The binder covers a surface made of two helical stretches and their adjoining loops, where aromatic and aliphatic side chains lie among charged ones. This surface belongs to an HTH rpiR-type domain-containing protein from Hyphomicrobiales, of which the sequence here may be a single domain.

Target: MKASEATRRPCDVTELRGMVASRTLRLPKQLEQVARKALARPDLVAFGSARSVATACSVSPTTVTRLATVLGFESFRDLKAFFQQHLRSVRHS

Starting design, a helical minibinder of 65 residues: SMTAKEMIKILKKIVKEAERKGNKEVADRAKLIIRALEEQGDDHEVDKEPAEVMIRILTKILAAQ

Modelled complex:
Amino acid sequence: MKASEATRRPCDVTELRGMVASRTLRLPKQLEQVARKALARPDLVAFGSARSVATACSVSPTTVTRLATVLGFESFRDLKAFFQQHLRSVRHS
Amino acid sequence: SMTAKEMIKILKKIVKEAERKGNKEVADRAKLIIRALEEQGDDHEVDKEPAEVMIRILTKILAAQ
Repeated sequence: MKASEATRRPCDVTELRGMVASRTLRLPKQLEQVARKALARPDLVAFGSARSVATACSVSPTTVTRLATVLGFESFRDLKAFFQQHLRSVRHS
Repeated sequence: SMTAKEMIKILKKIVKEAERKGNKEVADRAKLIIRALEEQGDDHEVDKEPAEVMIRILTKILAAQ
């Protein structure tokens, strides 16, 4: 299981999408905005920075790094790797 | 892997094709990735597999028009 010490961390993007859609993951409005953009455009996170993602979502870079923490990642870099793995899995489906 | 510079070159071609076809969404999406890669430096390495997937997705959207 790839879930670290943070048991709230979704295993993959499919699980994250389900958590947001079912409202199981209750995010403040700005964090939800970033999460929904990331799910719609995973490439923006996979190849982005906290600053570039913030620009795309019209939020602060701190909001982007805070989303990573709220989701159970240690950093934006870890969240970025999570989305890169998603893109790899799409290749194989 | 590939460098950010190499990926940007490919993405700029996608922007030109998207603009030619009037697909602002694909053009803007590619431009945002270009800007993100530029701010991370020309020699920044990107994972080739996810990069190829993203490029393929954008190219398929444009080809379907």

All structures and effects here are computed, not measured, and real binding may differ.

At the start, the binder's Met7, Val46, Ala51 and Met54 rest against target Phe47, while binder Pro50 and Val53 meet the target helix bearing Leu87. Salt bridges link the binder to target Arg41, Asp43, Arg88 and Arg91. Each candidate carries one or more replacements in the binder and is built on, and compared with, the best design so far.

## Candidate 1: position 32

p.Leu32Val is predicted to improve binding. In binder helix 2, Leu32 only grazes target Leu44 and Ala56, and the shorter valine just reaches Leu44. Binder Ile33 trades target Leu44 for Phe47, while binder Gln40 and Val53 gain contact with target Ser49 and Val90, respectively. The benefit may therefore come from how neighboring residues settle. Val32 is carried forward.

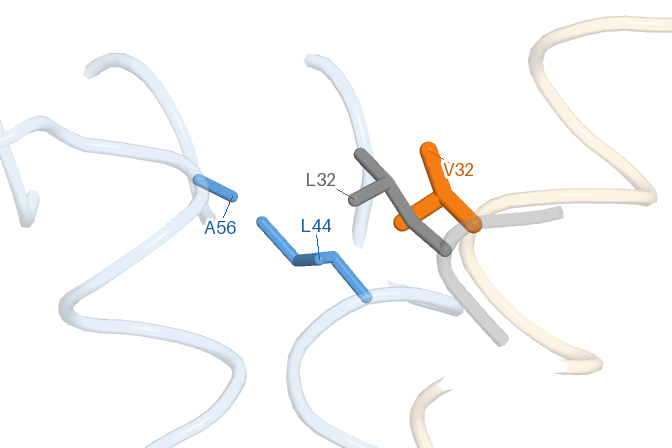
p.Leu32Val beside target Leu44 and Ala56, with the old side chain in gray, the new one in orange and target residues in blue. Each close-up shows one of several predicted models, with close polar atoms joined by dashes; some don't hold up in repeat predictions, and the text doesn't count them.

## Candidate 2: positions 40 and 50

p.Gln40His/p.Pro50Phe is predicted to be severely damaging. Binder Gln40 had hydrogen-bonded to target Lys80 and the Phe47 backbone, and Pro50, in helix 3, had nestled among target Phe47, Gln84, Leu87 and Arg88. The candidate cannot be placed reliably on the target. Crowding by phenylalanine is plausible, but lost hydrogen bonds could also contribute.

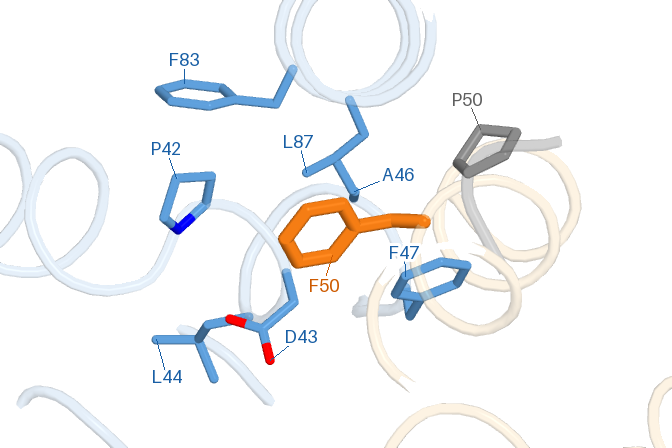
p.Pro50Phe laid onto the earlier pose, with target residues including Asp43, Phe47, Phe83 and Leu87.

## Candidate 3: position 50

p.Pro50Tyr is strongly disfavored by the calculation. This replacement alone leaves no dependable binding arrangement. Proline's compact ring fits between target Phe47 and the Leu87 helix, and the likely inference is that a projecting aromatic ring does not.

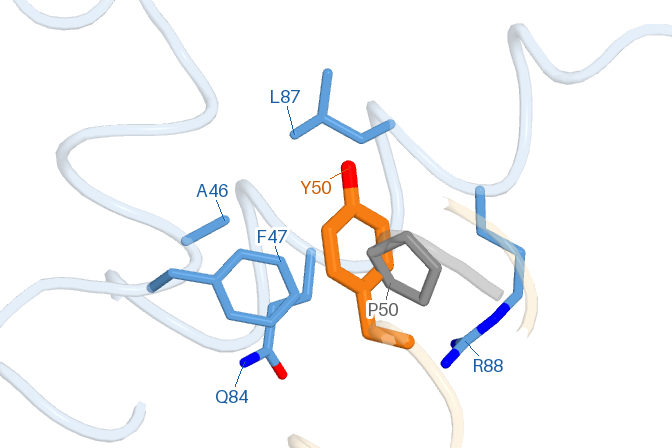
p.Pro50Tyr with target Ala46, Phe47, Gln84, Leu87 and Arg88.

## Candidate 4: positions 25 and 39

With p.Glu25Met/p.Glu39Gly, the design is expected to be a much weaker binder. These helix 2 glutamates had formed salt bridges, Glu25 with target Arg41 and Glu39 with target Arg51, and Glu39 also hydrogen-bonded to target Ser49. Neither new residue keeps a stable contact. The binder shifts, and its Gln40 loses the bond to the target Phe47 backbone. Glycine may also destabilize the helix, though the two replacements cannot be separated here.

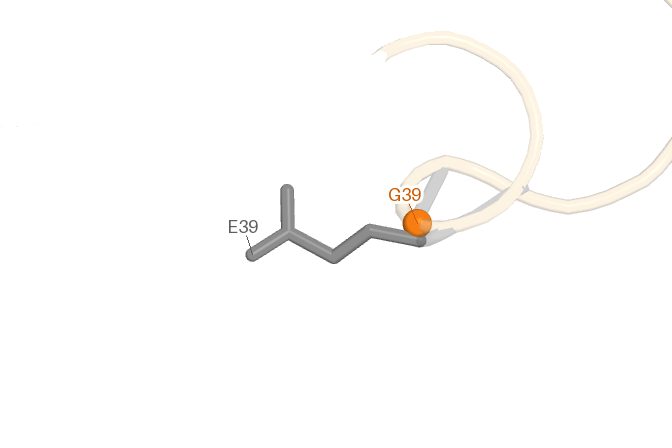
p.Glu39Gly with the old binder laid onto the new pose, where no target residue is near enough to be drawn.

## Candidate 5: position 49

p.Glu49Phe is predicted to weaken binding sharply. Binder Glu49, in helix 3, had paired with target Arg88 and Arg91. Phenylalanine still lies against both but cannot offset their charge, and the binder moves, losing its Met7 contact with target Phe47. Packing alone seems a poor substitute for an acid beside these arginines.

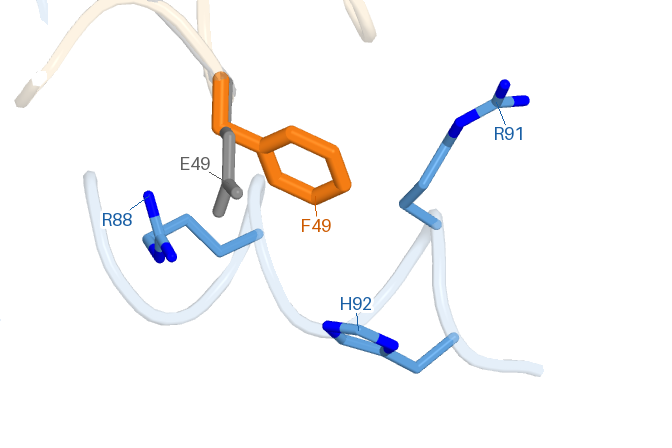
p.Glu49Phe with target Arg88, Arg91 and His92.

## Candidate 6: positions 50 and 51

p.Pro50Phe/p.Ala51Phe is predicted to impair binding greatly. Both original binder residues are small and sit directly against target Phe47. With phenylalanines in their place, no convincing complex emerges. This fits a shortage of room, although neither replacement is tested alone.

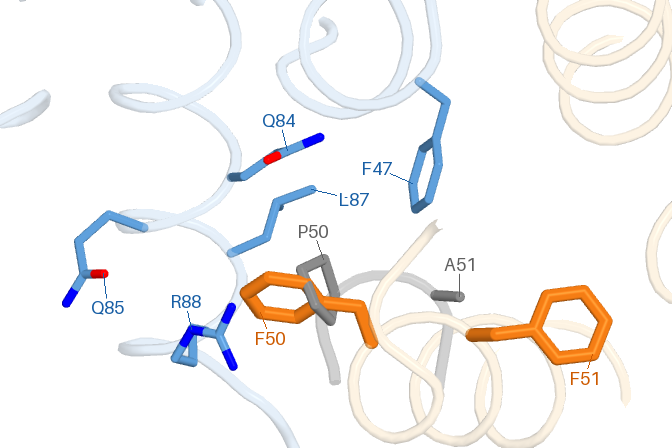
p.Pro50Phe/p.Ala51Phe with target Phe47, Gln84, Gln85, Leu87 and Arg88.

## Candidate 7: positions 44 and 53

p.His44Asp/p.Val53Ala is disfavored by the calculation. Binder His44 had only brushed target Lys80, and aspartate finds no lasting partner. Binder Val53 had covered target Leu87, Val90 and Arg91, whereas alanine scarcely reaches Leu87. Lost hydrophobic cover is the likelier cause, but the pair does not establish it.

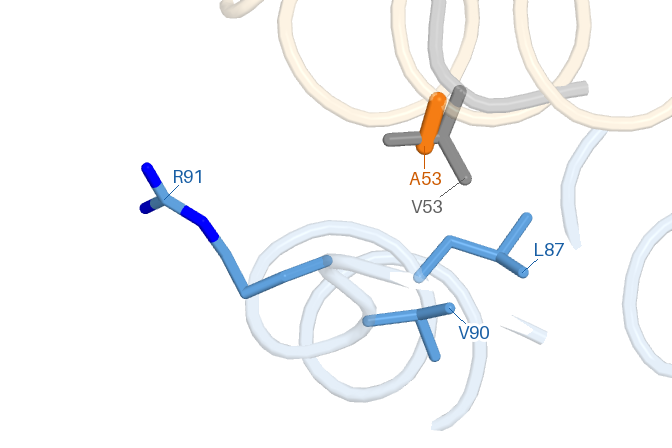
p.Val53Ala with target Leu87, Val90 and Arg91.

## Candidate 8: position 39

p.Glu39Ala is predicted to weaken binding. Alanine gives up the hydrogen bond to target Ser49 and the salt bridge to target Arg51, and binder Glu25 also disengages from target Arg41. Since alanine suits a helix, the cost probably reflects polar contacts that matter in this pose.

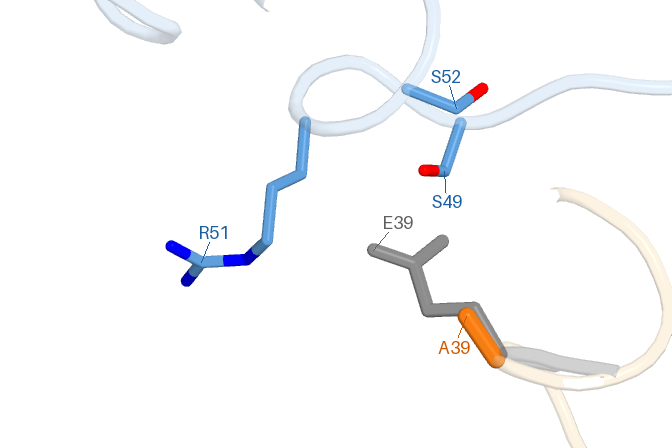
p.Glu39Ala with target Ser49, Arg51 and Ser52.

## Candidate 9: positions 40 and 56

p.Gln40Glu/p.Arg56Met is predicted to be highly damaging. Glutamate lacks the hydrogen-bond donor of binder Gln40, and it retains only a faint contact with target Lys80, losing the bond to the Phe47 backbone. Binder Arg56 had been marginally in touch with target Arg91, and methionine makes no stable contact. Binder Glu49 also loses its salt bridge to target Arg88. The missing amide may matter most, though it is not isolated.

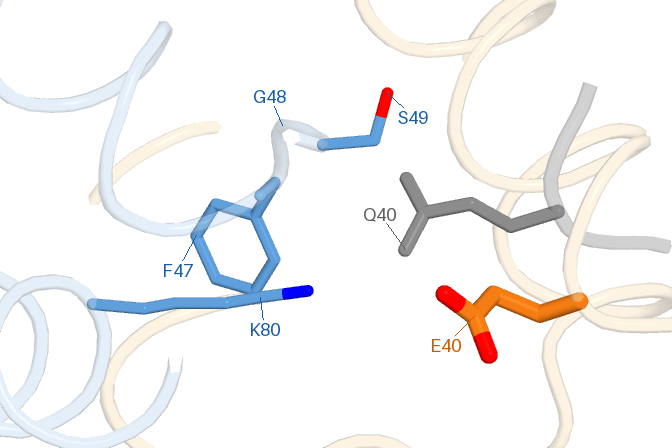
p.Gln40Glu with target Phe47, Gly48, Ser49 and Lys80.

## Candidate 10: positions 33 and 44

The p.Ile33Tyr/p.His44Trp candidate is expected to be a far weaker binder. Its position on the target becomes uncertain. Binder Ile33 had fitted against target Asp43 and Phe47, while binder His44 was peripheral, so crowding by tyrosine is a reasonable guess. A contribution from tryptophan remains possible.

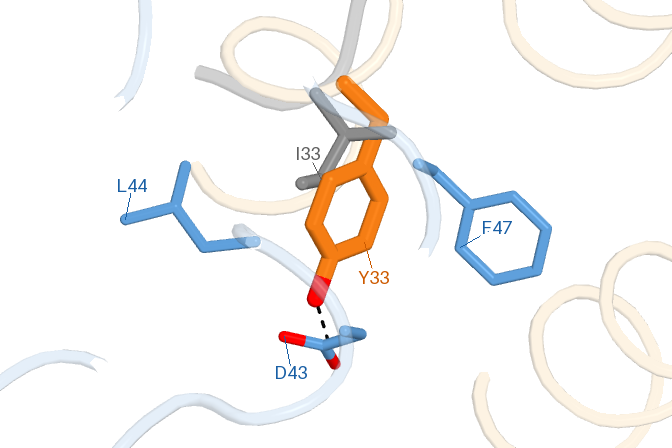
p.Ile33Tyr with target Asp43, Leu44 and Phe47.

## Candidate 11: positions 25 and 47

p.Glu25Ser/p.Asp47Asn is predicted to be advantageous. It removes the salt bridges from binder Glu25 to target Arg41 and from binder Asp47 to target Arg88. Ser25 has no regular partner, but the neutral Asn47, in helix 3, now lies against target Phe47.

The binder shifts: its Val32 reaches target Phe47, its Met54 meets target Leu87, and its Glu52 pairs with target Arg91. Binder Met7 leaves target Phe47, and binder Glu39 releases target Ser49. Removing the charge at position 47 may ease packing against the ring, but similar rearrangements accompany candidates 4 and 5, so movement alone does not explain the gain. Both replacements are carried forward.

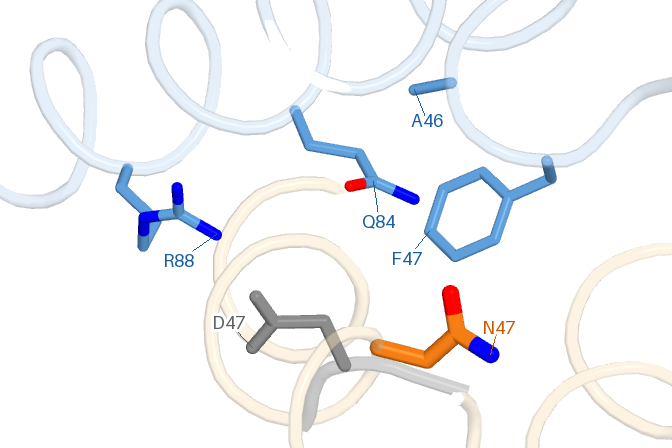
p.Asp47Asn with target Ala46, Phe47, Gln84 and Arg88.

## Candidate 12: positions 47 and 52

p.Asn47Val/p.Glu52Tyr is predicted to be tolerated, with essentially no change. Valine preserves the contact with target Phe47, while tyrosine loses the salt bridge to target Arg91 and gains nothing stable. Both replacements may be neutral, or their effects may cancel. The best design so far keeps Asn47 and Glu52.

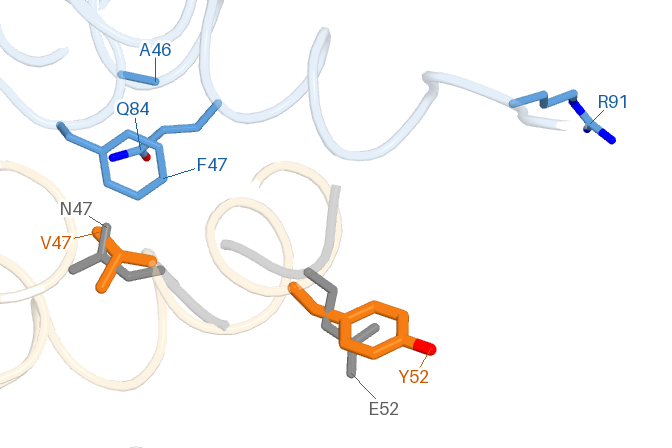
p.Asn47Val/p.Glu52Tyr with target Ala46, Phe47, Gln84 and Arg91.

## Candidate 13: positions 50 and 56

p.Pro50Tyr/p.Arg56Trp is predicted to impair binding severely. No trustworthy placement is found. Binder Pro50 still occupied its niche among target Phe47, Gln84, Leu87 and Arg88, while binder Arg56 only skimmed target Arg91. Tyrosine alone had the same effect in candidate 3, so little can be inferred about tryptophan.

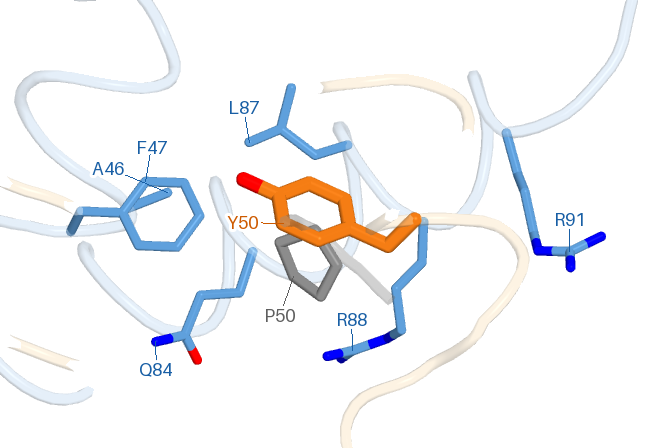
p.Pro50Tyr laid onto the earlier pose, with target residues including Phe47, Gln84, Leu87 and Arg88.

## Candidate 14: positions 32 and 47

p.Val32Leu/p.Asn47Leu is predicted to strengthen binding. Both positions already touched target Phe47, and both leucines continue to do so. Leu32 also reaches target Leu44, and the backbone of binder Val46 gains a hydrogen bond to target Arg88. Fuller hydrophobic cover of the ring plausibly helps, though the credit cannot be divided. Leu32 reverses candidate 1, but in the shifted pose it packs where it once only grazed. Both leucines are carried forward.

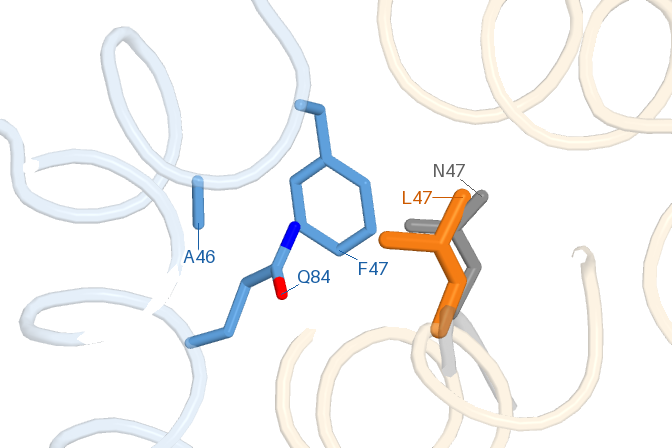
p.Asn47Leu with target Ala46, Phe47 and Gln84.

## Candidate 15: positions 47 and 50

The p.Leu47Asp/p.Pro50Ala candidate is expected to be a weaker binder. Asp47 leaves target Phe47 for Gln84 and a salt bridge with Arg88, while Ala50 keeps proline's partners except Arg88. The binder moves, recovering early contacts through its Met7 and Gln40, but its Leu32 and Ala36 come away from target Phe47 and its Val46 backbone bond disappears. The restored polar contacts apparently do not repay the lost packing, although either replacement could be responsible.

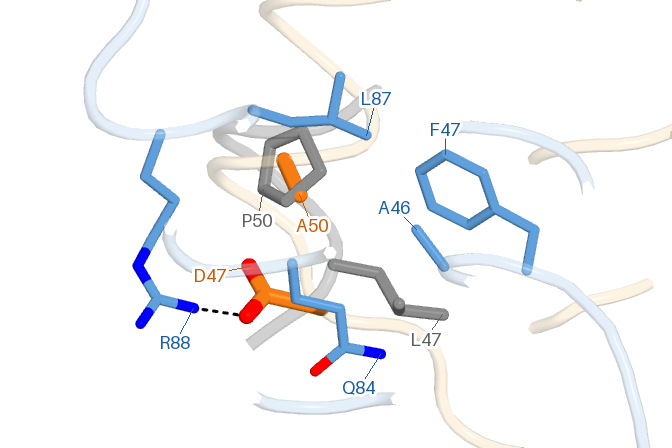
p.Leu47Asp/p.Pro50Ala with target Ala46, Phe47, Gln84, Leu87 and Arg88.

## Candidate 16: positions 36 and 47

p.Ala36Trp/p.Leu47Phe is heavily disfavored by the calculation. Tryptophan, in helix 2, touches target Phe47 as alanine did. The binder's new phenylalanine, however, loses leucine's contact with that ring and only brushes target Gln84 and Arg88, and the binder Val46 backbone bond is lost. The two large side chains may be competing for limited space.

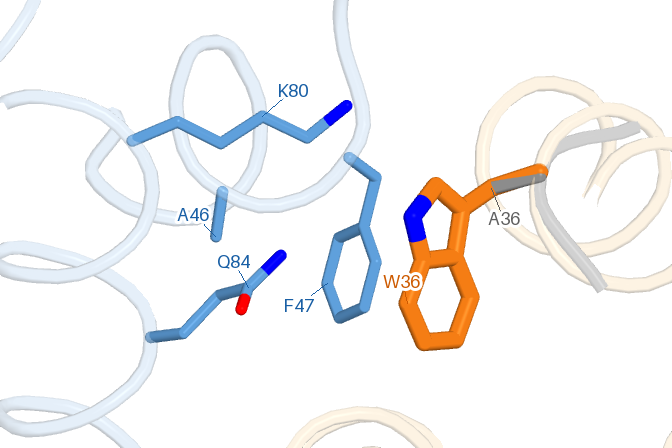
p.Ala36Trp with target Ala46, Phe47, Lys80 and Gln84.

## Candidate 17: positions 29 and 51

p.Arg29Asp/p.Ala51Leu is predicted to weaken binding drastically. The candidate has no well-defined place on the target. Binder Arg29, in helix 2, had formed a salt bridge with target Asp43 despite lying near the positive Arg41. Aspartate could repel Asp43, and leucine could overfill the space where binder Ala51 met target Phe47. Either would be a plausible cause.

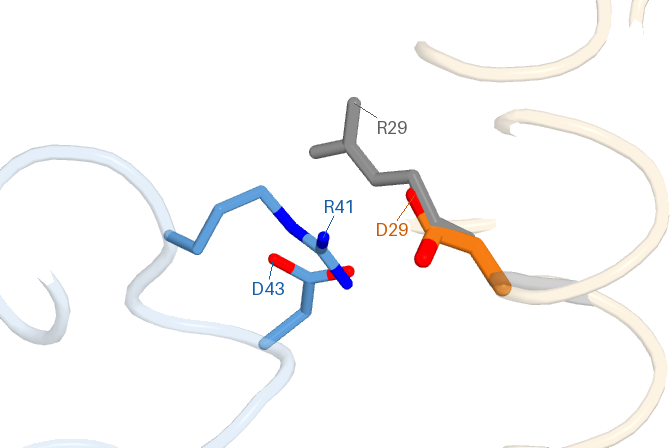
p.Arg29Asp laid onto the earlier pose, with target Arg41 and Asp43.

## The final design

The best design overall is candidate 14: SMTAKEMIKILKKIVKEAERKGNKSVADRAKLIIRALEEQGDDHEVLKEPAEVMIRILTKILAAQ

It is predicted to bind far better than the starting design, with a confidently modelled interface. Because position 32 returns to leucine, the net change is only p.Glu25Ser/p.Asp47Leu.

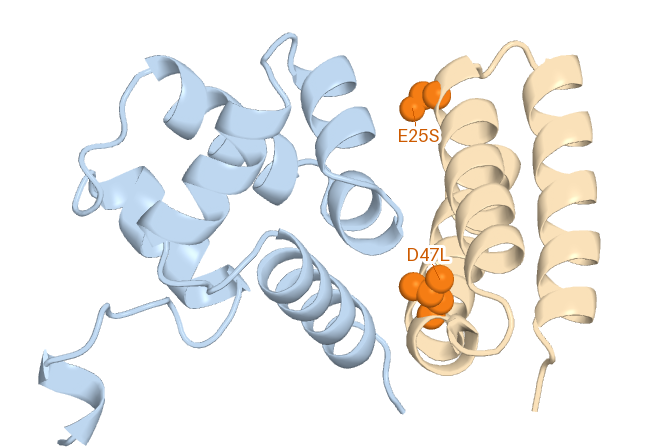
The whole final complex, with the target in pale blue, the binder in pale orange and side chains that differ from the start as orange spheres.

## What this target wants

The predictions favor a close aliphatic enclosure of target Phe47, supplied by binder Leu32, Ile33, Ala36, Leu47, Pro50, Ala51 and Met54. Position 47 fares best as leucine, and neutral asparagine or valine also appears compatible. Positions 36, 50 and 51 seem to need small side chains, while Val53 and Met54 join Pro50 in covering target Leu87.

Around this core, the predictions support keeping binder Arg29 opposite target Asp43 and an acid at binder position 49 near target Arg88. Binder Glu39 and Gln40 appear useful in the starting pose but are not among the final contacts. Salt bridges are not uniformly valuable, since those from binder positions 25 and 47 are shed together with a predicted gain.

The calculations argue most clearly against an aromatic residue at binder position 49 or 50. Added bulk at 33, 36 or 51, an acid at 29, phenylalanine or aspartate at 47, and a smaller residue at 53 are also disfavored, though that evidence comes only from paired replacements.